Q: The site on this target, a Bacteroidales protein annotated as a nuclear pore complex subunit, features a loop phenylalanine followed by three acidic residues. The binder is an antibody Fv.

The target is: MAKLLIMATDESPQIMFDPSRGILDVFGKSLPENINDFYSPLDQAVAKYVENPQPETTISFDLVYLNSASTKRILEIIYHFEKLYKSGAKVILNWYYDQFDEDMRDEGEDFARLTDLPVKMIEKLERL

The starting design is: VH: EVQLVESGGGLVQPKGSLKLSCATSGFTKNDGHMHWVRQAPGKDLEWVARISSENNNYATYYAASVKDRITISRDDSQSMLYLEMNSLRSEDTAMYYCVRREKGQYGIPLIFWGQGTTLTVSS VL: EIQMTQTTSSLSASLGDRVTISCRASQDISKYLNWYQQQPDGAVKLLIYYTTNLQSGVPSRFSGSGSGTDYSLTITNLEQEDIATYFCQQFHTRTWTFGGGTKLEIK

A model of the two together, with the target as the first chain:
């Protein structure tokens, strides 16, 4: 399967999905105007990946802003990986948040409550 | 400069209703969460309610002590925060503060307090 | 709901003293704790965010420490302007709670 690379904008995150390594990285701000259009390619790629996955899959979210519409789409993507995890594969979700950013901390904790995936909450030091 | 100015306090009879207002100005971002915090005379600060920003779909949270009697709301087009209170009790007598929490660089909190408005519930 | 306890409601100290104000949480709050200063006229401002970080414009004689359930605010070289009530506040959850406050007086 080919890599999926979407470059960041001021209002949408960078996405790097490498199915050959089982790695998904999402970085930046998630406030895109057309949420469904933005996330549909990723959702489709993940749906296909879980049909023939790597033995270990690592998902990382490193977001500084996230709106409610993005949260819903990200949760749908997480549910694909949850199915994979429940089938016995190793799946880890890393949720990064800035040390003082209670909003991103709370979002990650919400995802941890809404899914059976092992979620690692990773606190980042202040960026100077 | 940033300002938060509460208004609408006063003297009300028990079981009455009142709507407090907070006018905000000088904020350059619209990602702030808004709170009401109260303090009865000679007592502790008590958090009352929160309404989140538009990005969080204006989600609301209430202290258990006031749930079902109080409604927090905001109007971003007019830069206003509101607290509607019903079935007022003597224990609602307090100074009511408008508080805004917004996210600065790297998530560093910027927390701003108004000067407060006094609500007195008397018999 | 997370309860915040400041067991000392009032402290008396002399100018130039070092004072320490304690705050205990009912559960681990992972350093998600702020300190506020309330002036005698009722004005409130943030002093310290996330346990140890000094807000801009706050004198360096203020400091915070703690982890888990136990936190403290320290004021060194006490000055007249430090007469105030000090509140801790957790933000571990979306539903804030405050400590009962510690009133600092100069004897």
């Amino acid at each position: 399967m080919a890599k999926l690379l979407i470059m960041a904008t001021d209002e949408s995150p960078q996405i790097m999905f490498d199915p050959s390594r089982g790695i998904l990285d999402v970085f930046g701000k998630s406030l895109p105007e057309n949420i469904n259009d933005f996330y549909s390619p990723l959702d489709q790629a993940v749906a296909k990946y879980v049909e023939n996955p790597q033995p270990e899959t690592t998902i990382s979210f490193d977001l500084v802003y996230l709106n409610s519409a993005s949260t819903k789409r990200i949760l749908e993507i997480i549910y694909h990986f949850e199915k994979l995890y429940k089938s016995g594969a190793k799946v880890i979700l890393n949720w990064y948040y800035d040390q003082f950013d209670e909003d991103m901390r709370d979002e990650g904790e919400d995802f941890a409550r809404l899914t059976d995936l092992p979620v690692k909450m990773i606190e980042k030091l202040e960026r100077l | 400069e940033v300002q938060l100015v509460e208004s609408g306090g006063g003297l009300v009879q028990p079981k009455g209703s009142l709507k407090l207002s907070c006018a905000t100005s000088g904020f350059t971002k619209n990602d702030g969460h808004m709170h009401w915090v109260r303090q009865a005379p000679g007592k502790d600060l008590e958090w009352v309610a929160r309404i989140s920003s538009e990005n969080n779909n204006y989600a609301t949270y209430y202290a258990a002590s006031v749930k079902d009697r109080i409604t927090i709301s905001r109007d971003d087009s007019q830069s206003m925060l509101y607290l509607e209170m019903n079935s007022l009790r003597s224990e609602d007598t307090a100074m009511y503060y408008c508080v805004r929490r917004e996210k600065g660089q790297y998530g560093i909190p910027l927390i701003f307090w108004g000067q407060g408005t006094t609500l007195t519930v008397s018999s | 709901e997370i309860q915040m306890t400041q067991t000392t409601s009032s402290l008396s100290a002399s100018l130039g003293d070092r004072v320490t104000i304690s705050c205990r949480a009912s559960q681990d709050i992972s350093k998600y704790l702020n300190w506020y200063q309330q002036q005698p006229d009722g004005a409130v401002k943030l002093l310290i965010y996330y346990t140890t970080n000094l807000q801009s414009g706050v004198p360096s004689r203020f400091s915070g420490s703690g982890s888990g359930t136990d936190y403290s605010l320290t004021i060194t070289n006490l000055e007249q302007e430090d007469i105030a009530t000090y509140f801790c506040q957790q933000f571990h959850t979306r539903t804030w709670t405050f400590g009962g406050g510690t009133k600092l007086e100069i004897k």

What kind of evidence is there?

A: Every structure and binding effect here is predicted, not measured. Numbering is sequential along each chain. Antibody residues are marked heavy or light, and the rest belong to the target.

Q: The first trial pairs heavy D31K with light Y32E. Heavy Asp31 hydrogen-bonds to Tyr65, while light Tyr32 bonds to Tyr97 and rests against Arg105. Does the modelled complex tighten or loosen?

A: It loosens greatly, so the parent sequence stays. No reliable pose emerges, and neither mutation can be singled out.

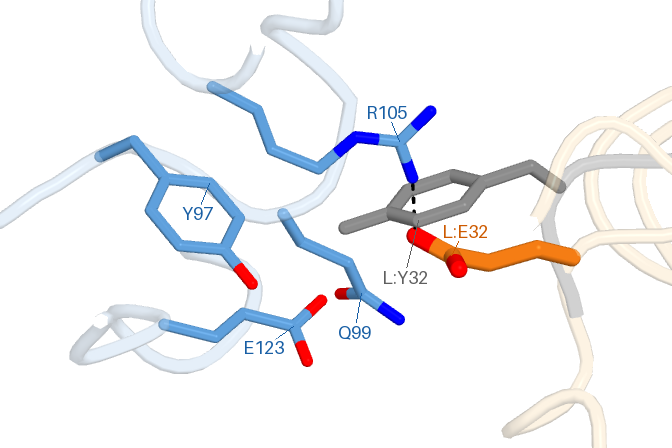
Light Y32E, with the old side chain gray, the new one orange, and target Tyr97, Gln99, Arg105 and Glu123 blue. These views use one predicted model apiece and draw its polar contacts as dashes; some don't hold up in repeat predictions, and the text doesn't count them.

Q: In CDR-L3, light His92 makes a backbone hydrogen bond to Arg105. Does light H92R reduce predicted affinity?

A: No, it raises it, and the mutation joins the parent sequence. Arginine keeps that bond and adds a salt bridge to Glu109, which probably outweighs the like charge of nearby Arg105.

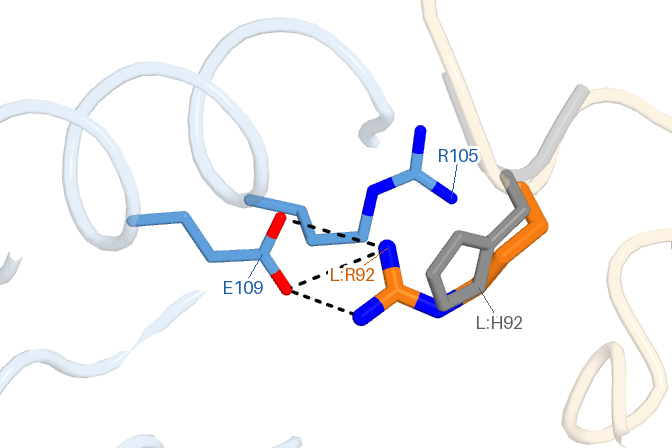
Light H92R beside target Arg105 and Glu109.

Q: Assume heavy N55D and heavy P109G come together. Heavy Asn55 lies against Asn67 and makes backbone hydrogen bonds with Ser68; heavy Pro109 only grazes Phe100. Is binding predicted to drop?

A: Yes, sharply. The Ser68 bonds disappear, the glycine finds no lasting contact, and heavy Lys103 loses its hold on Val64 and Asp101. Added negative charge near an acidic site, or a floppier CDR-H3, could be responsible.

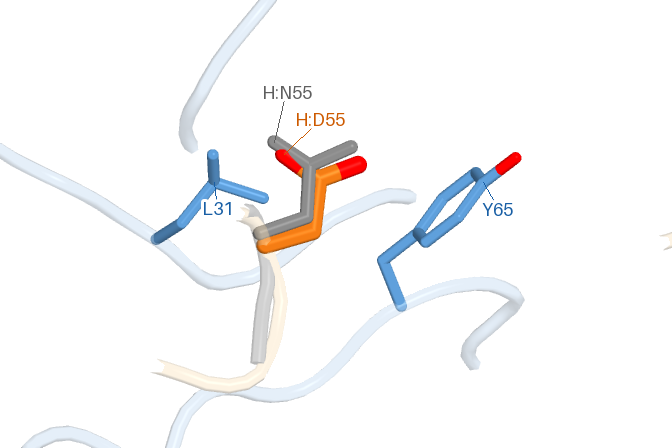
Heavy N55D near target Leu31 and Tyr65, with the old binder overlaid on the new pose.

Q: Heavy Asp31 now just brushes Tyr65. Heavy Lys103 bonds to the Val64 backbone, leans on Tyr65 and forms a salt bridge with Asp101. Does heavy D31F with heavy K103Y improve affinity?

A: No, predicted affinity drops steeply, and the complex has no dependable pose. Removing the lysine's charge pair is a plausible cause, though the trial does not isolate it.

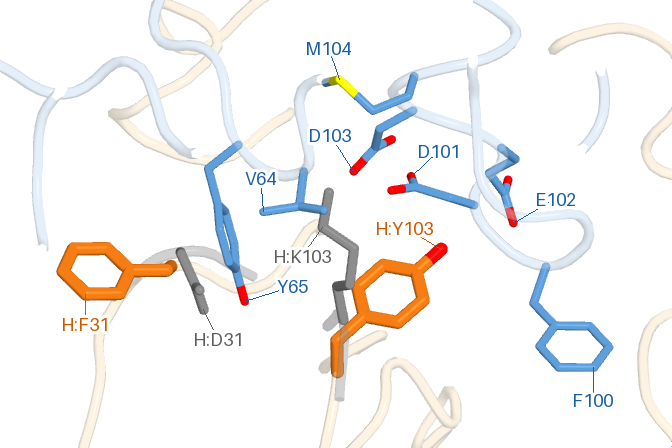
Heavy K103Y and D31F overlaid on the earlier pose, near target Val64, Tyr65 and Asp101.

Q: Light R92Y replaces the arginine that bonds to Arg105 and pairs with Glu109. In the model, is the complex tighter or looser?

A: Looser, so arginine stays. Tyrosine keeps the backbone bond but, like histidine, makes no salt bridge, suggesting that the Glu109 pairing is arginine's advantage.

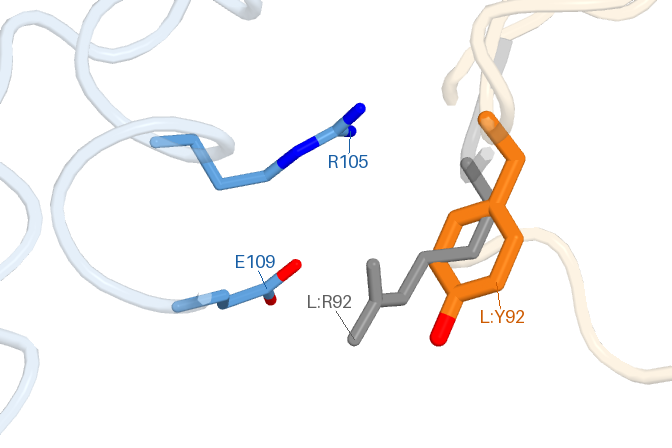
Light R92Y beside target Arg105 and Glu109.

Q: Light Phe91 sits against Glu102 and bonds through its backbone to Arg105. Does light F91S reduce the computed affinity?

A: No, it raises it, and serine is carried forward. It keeps the backbone bond and hydrogen-bonds to Glu102. Light Tyr32 also trades its bonds to Tyr97 and Glu123 for one to the Gln99 backbone, and settles against Glu102. A small hydroxyl probably suits that carboxylate better than a bulky nonpolar ring.

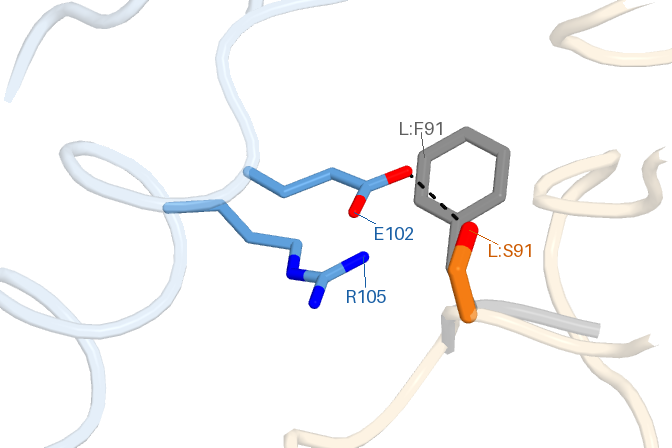
Light F91S beside target Glu102 and Arg105.

Q: Heavy Ile108, in CDR-H3, rests on Phe100. With heavy I108R, is binding predicted to drop?

A: Yes, by a wide margin, and isoleucine stays. Without a trustworthy pose, there are no contacts to explain why.

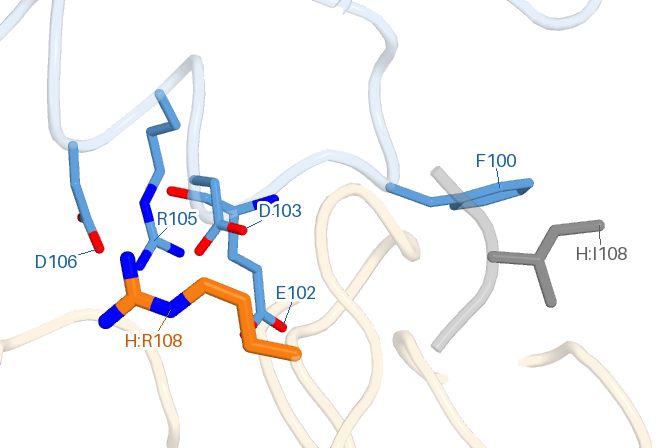
Heavy I108R overlaid on the earlier pose, near target Phe100, Glu102 and Arg105.

Q: In CDR-H2, heavy Asn56 hydrogen-bonds to Glu107 and heavy Asn57 hardly reaches Ser68. Do heavy N56K and N57D together improve affinity?

A: Yes, predicted affinity improves, and both enter the parent sequence. The lysine forms a salt bridge with Glu107 and bonds to the Leu66 backbone, the aspartate remains peripheral, and heavy Tyr106 regains contact with Arg127. The new charge pair may help, but the two mutations' effects cannot be separated.

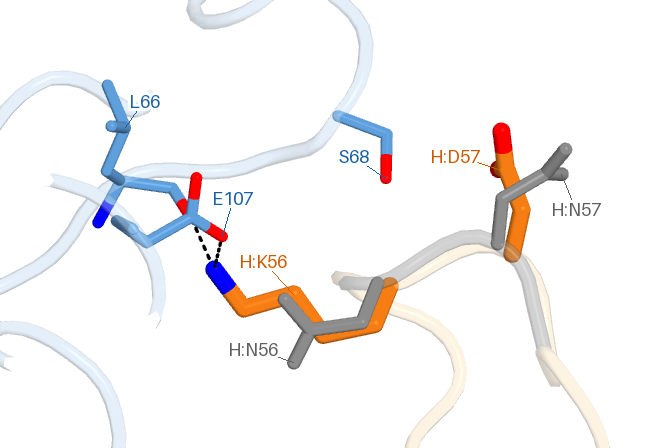
Heavy N56K and N57D beside target Leu66, Ser68 and Glu107.

Q: Light Ser91 bonds to Glu102 and Arg105. Light Arg94, though close to Arg113, forms salt bridges with Asp106 and Asp110. Do light S91D and R94N together tighten or loosen the modelled complex?

A: They loosen it greatly. The aspartate loses serine's bonds and puts negative charge beside Glu102, while the asparagine loses both bridges. Either could hurt on so acidic a helix.

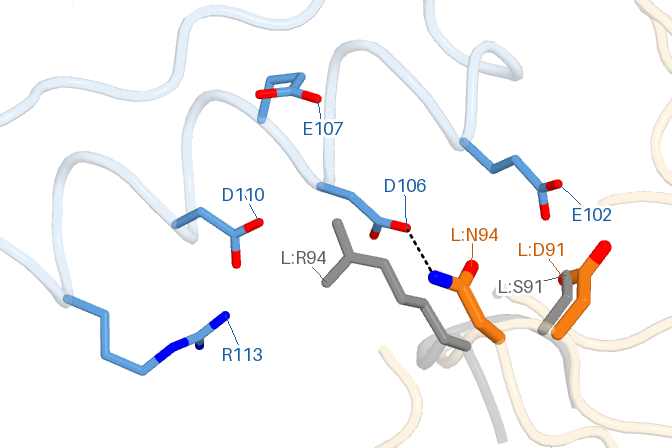
Light R94N and S91D near target Glu102, Asp106 and Asp110.

Q: Heavy I108R comes up again, now on the parent sequence with heavy Lys56 and heavy Asp57. The isoleucine still contacts Phe100. Does it reduce predicted affinity?

A: No, it leaves it about as is, and it is not kept. Arginine also lies against Phe100, perhaps using its hydrocarbon stem as isoleucine would. The contacts do not explain why the earlier trial differs so much.

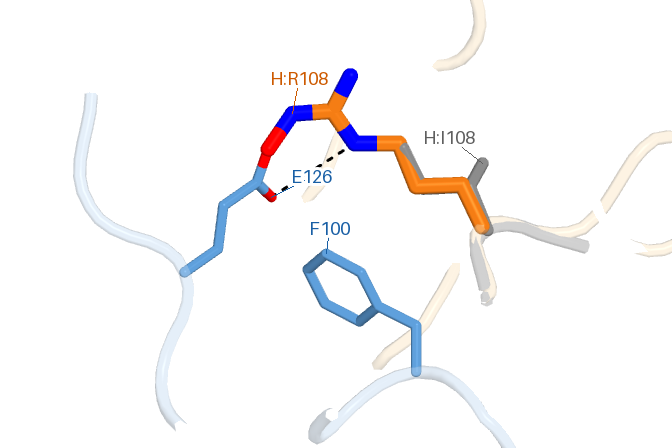
Heavy I108R beside target Phe100 and Glu126.

Q: Suppose light R94Y replaces the arginine that bridges Asp106 and Asp110. Is binding expected to fall?

A: Yes, a long way. Tyrosine still touches Asp106 but forms neither salt bridge. Heavy Lys56 also loses its Leu66 bond, and heavy Tyr106 leaves Arg127. Bulk apparently cannot replace charge pairing here.

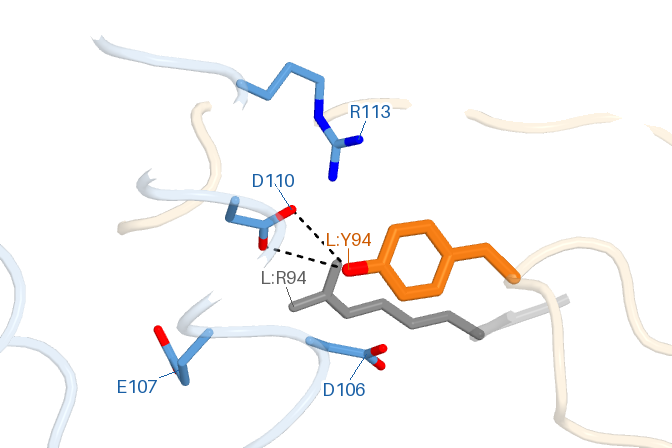
Light R94Y near target Asp106, Asp110 and Arg113.

Q: Heavy Ile108 and light Asn53 both contact Phe100. Does combining heavy I108R with light N53Y improve affinity?

A: No, predicted affinity is about steady, so neither is kept. Both new side chains meet Phe100, and the arginine adds a salt bridge to Glu126. An extra charge pair need not bring a net gain, possibly because both partners must shed water.

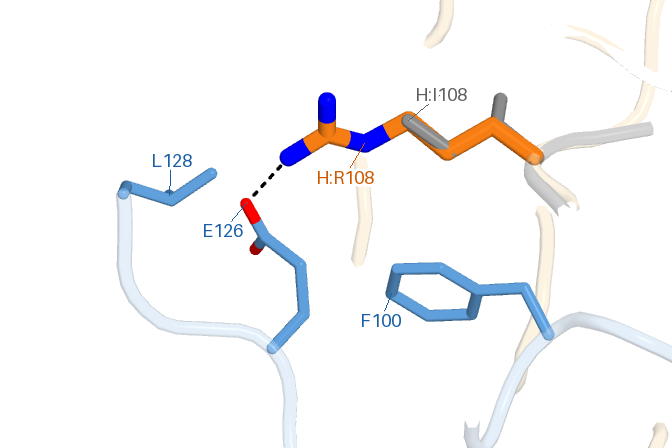
Heavy I108R beside target Phe100, Glu126 and Leu128.

Q: Heavy Asp57 only skims Ser68. Does heavy D57Y tighten or loosen the complex in the model?

A: It loosens it, even though tyrosine makes fuller contact with Ser68. The contacts offer no clear reason.

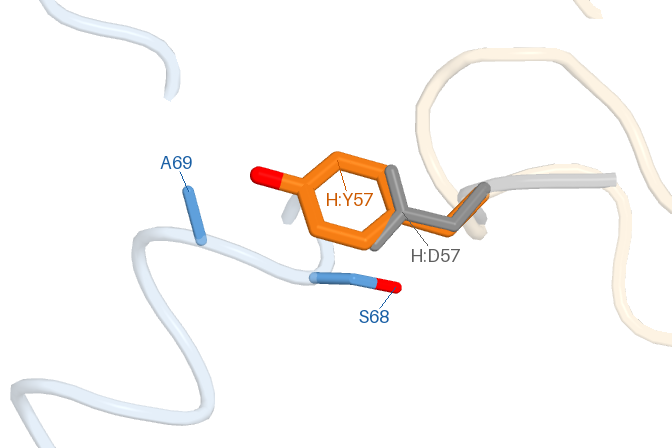
Heavy D57Y beside target Ser68 and Ala69.

Q: Heavy Ser52 has no stable target contact, and light Asn53 lies against Phe100. Does heavy S52M with light N53Y reduce predicted affinity?

A: No, it stays roughly level, and the parent sequence stands. Methionine scarcely reaches Asp103 and tyrosine keeps the Phe100 contact, while light Tyr32 regains its Glu123 bond. The larger side chains seem to add little.

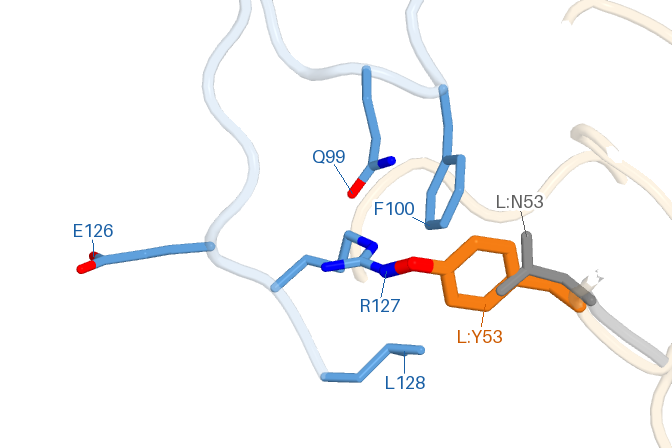
Light N53Y near target Gln99, Phe100 and Arg127.

Q: Assume light R94K puts lysine in place of the arginine paired with Asp106 and Asp110. Is binding predicted to drop?

A: Yes, it is. Lysine touches Asp106 but makes neither salt bridge despite its charge. Arginine's longer reach and broad guanidinium group probably let it span both aspartates.

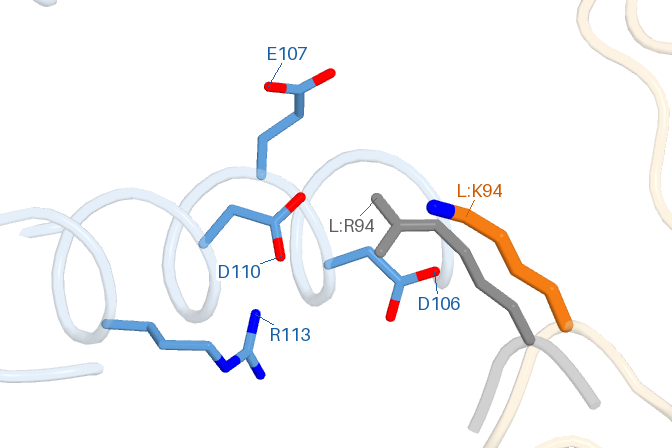
Light R94K near target Asp106, Asp110 and Arg113.

Q: Heavy Arg101 now only grazes Glu102. Light Tyr32 bonds to the Gln99 backbone and rests against Glu102 and Arg105. Does heavy R101Y with light Y32M improve affinity?

A: No, predicted affinity drops heavily. Methionine keeps only the Arg105 contact, and the new tyrosine merely brushes Glu102 and Asp103. Losing light Tyr32's contacts, or a positive charge near those acids, could each contribute.

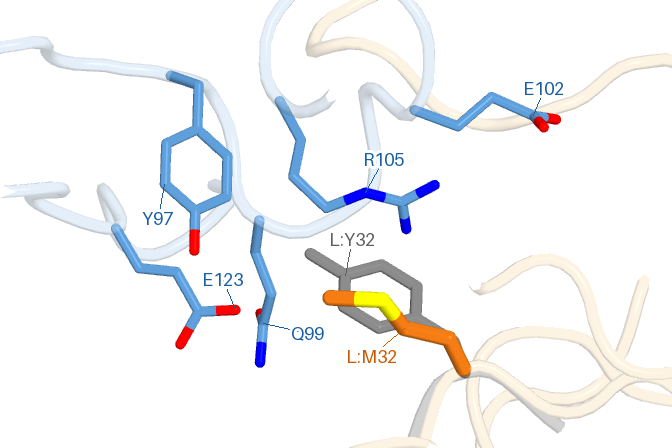
Light Y32M near target Gln99, Glu102 and Arg105.

Q: Which design comes out best?

A: The one carrying light H92R, light F91S, heavy N56K and heavy N57D. It is predicted to bind far better than the start, and its interface is modelled with confidence.

Its sequence is: VH: EVQLVESGGGLVQPKGSLKLSCATSGFTKNDGHMHWVRQAPGKDLEWVARISSENKDYATYYAASVKDRITISRDDSQSMLYLEMNSLRSEDTAMYYCVRREKGQYGIPLIFWGQGTTLTVSS VL: EIQMTQTTSSLSASLGDRVTISCRASQDISKYLNWYQQQPDGAVKLLIYYTTNLQSGVPSRFSGSGSGTDYSLTITNLEQEDIATYFCQQSRTRTWTFGGGTKLEIK

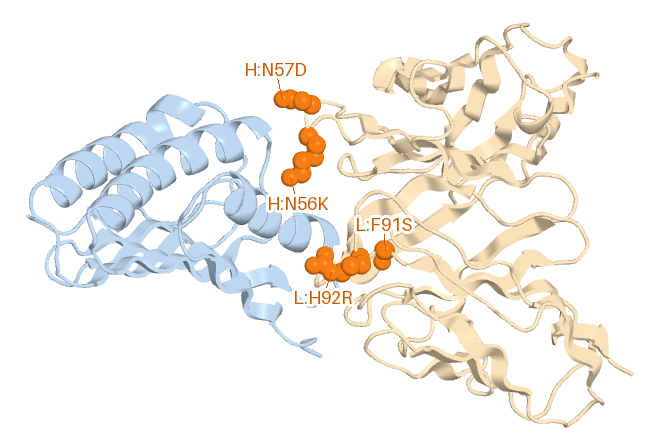
The whole final complex, with the target pale blue, the binder pale orange and side chains that differ from the start as orange spheres.

Q: What does this target want from a binder?

A: The predictions favor well-placed positive charges along its acidic helix: light Arg94 for Asp106 and Asp110, where even lysine falls short, and light Arg92 for Glu109. Heavy Lys56 meets Glu107, though its benefit is seen only together with heavy Asp57. Beside Glu102, they favor a small hydrogen-bond donor, light Ser91.

The favored design also surrounds Phe100 with heavy Ile108, light Tyr49, light Tyr50 and light Asn53, and the larger replacements tried there bring no predicted gain. Heavy Asn55, heavy Lys103 and light Tyr32, which all bond to the target's backbone, look worth keeping, although that evidence comes from paired mutations. With the same caveat, the predictions disfavor acids at light 32, light 91 and heavy 55. Among single mutations, they argue against tyrosine at light 92, light 94 and heavy 57.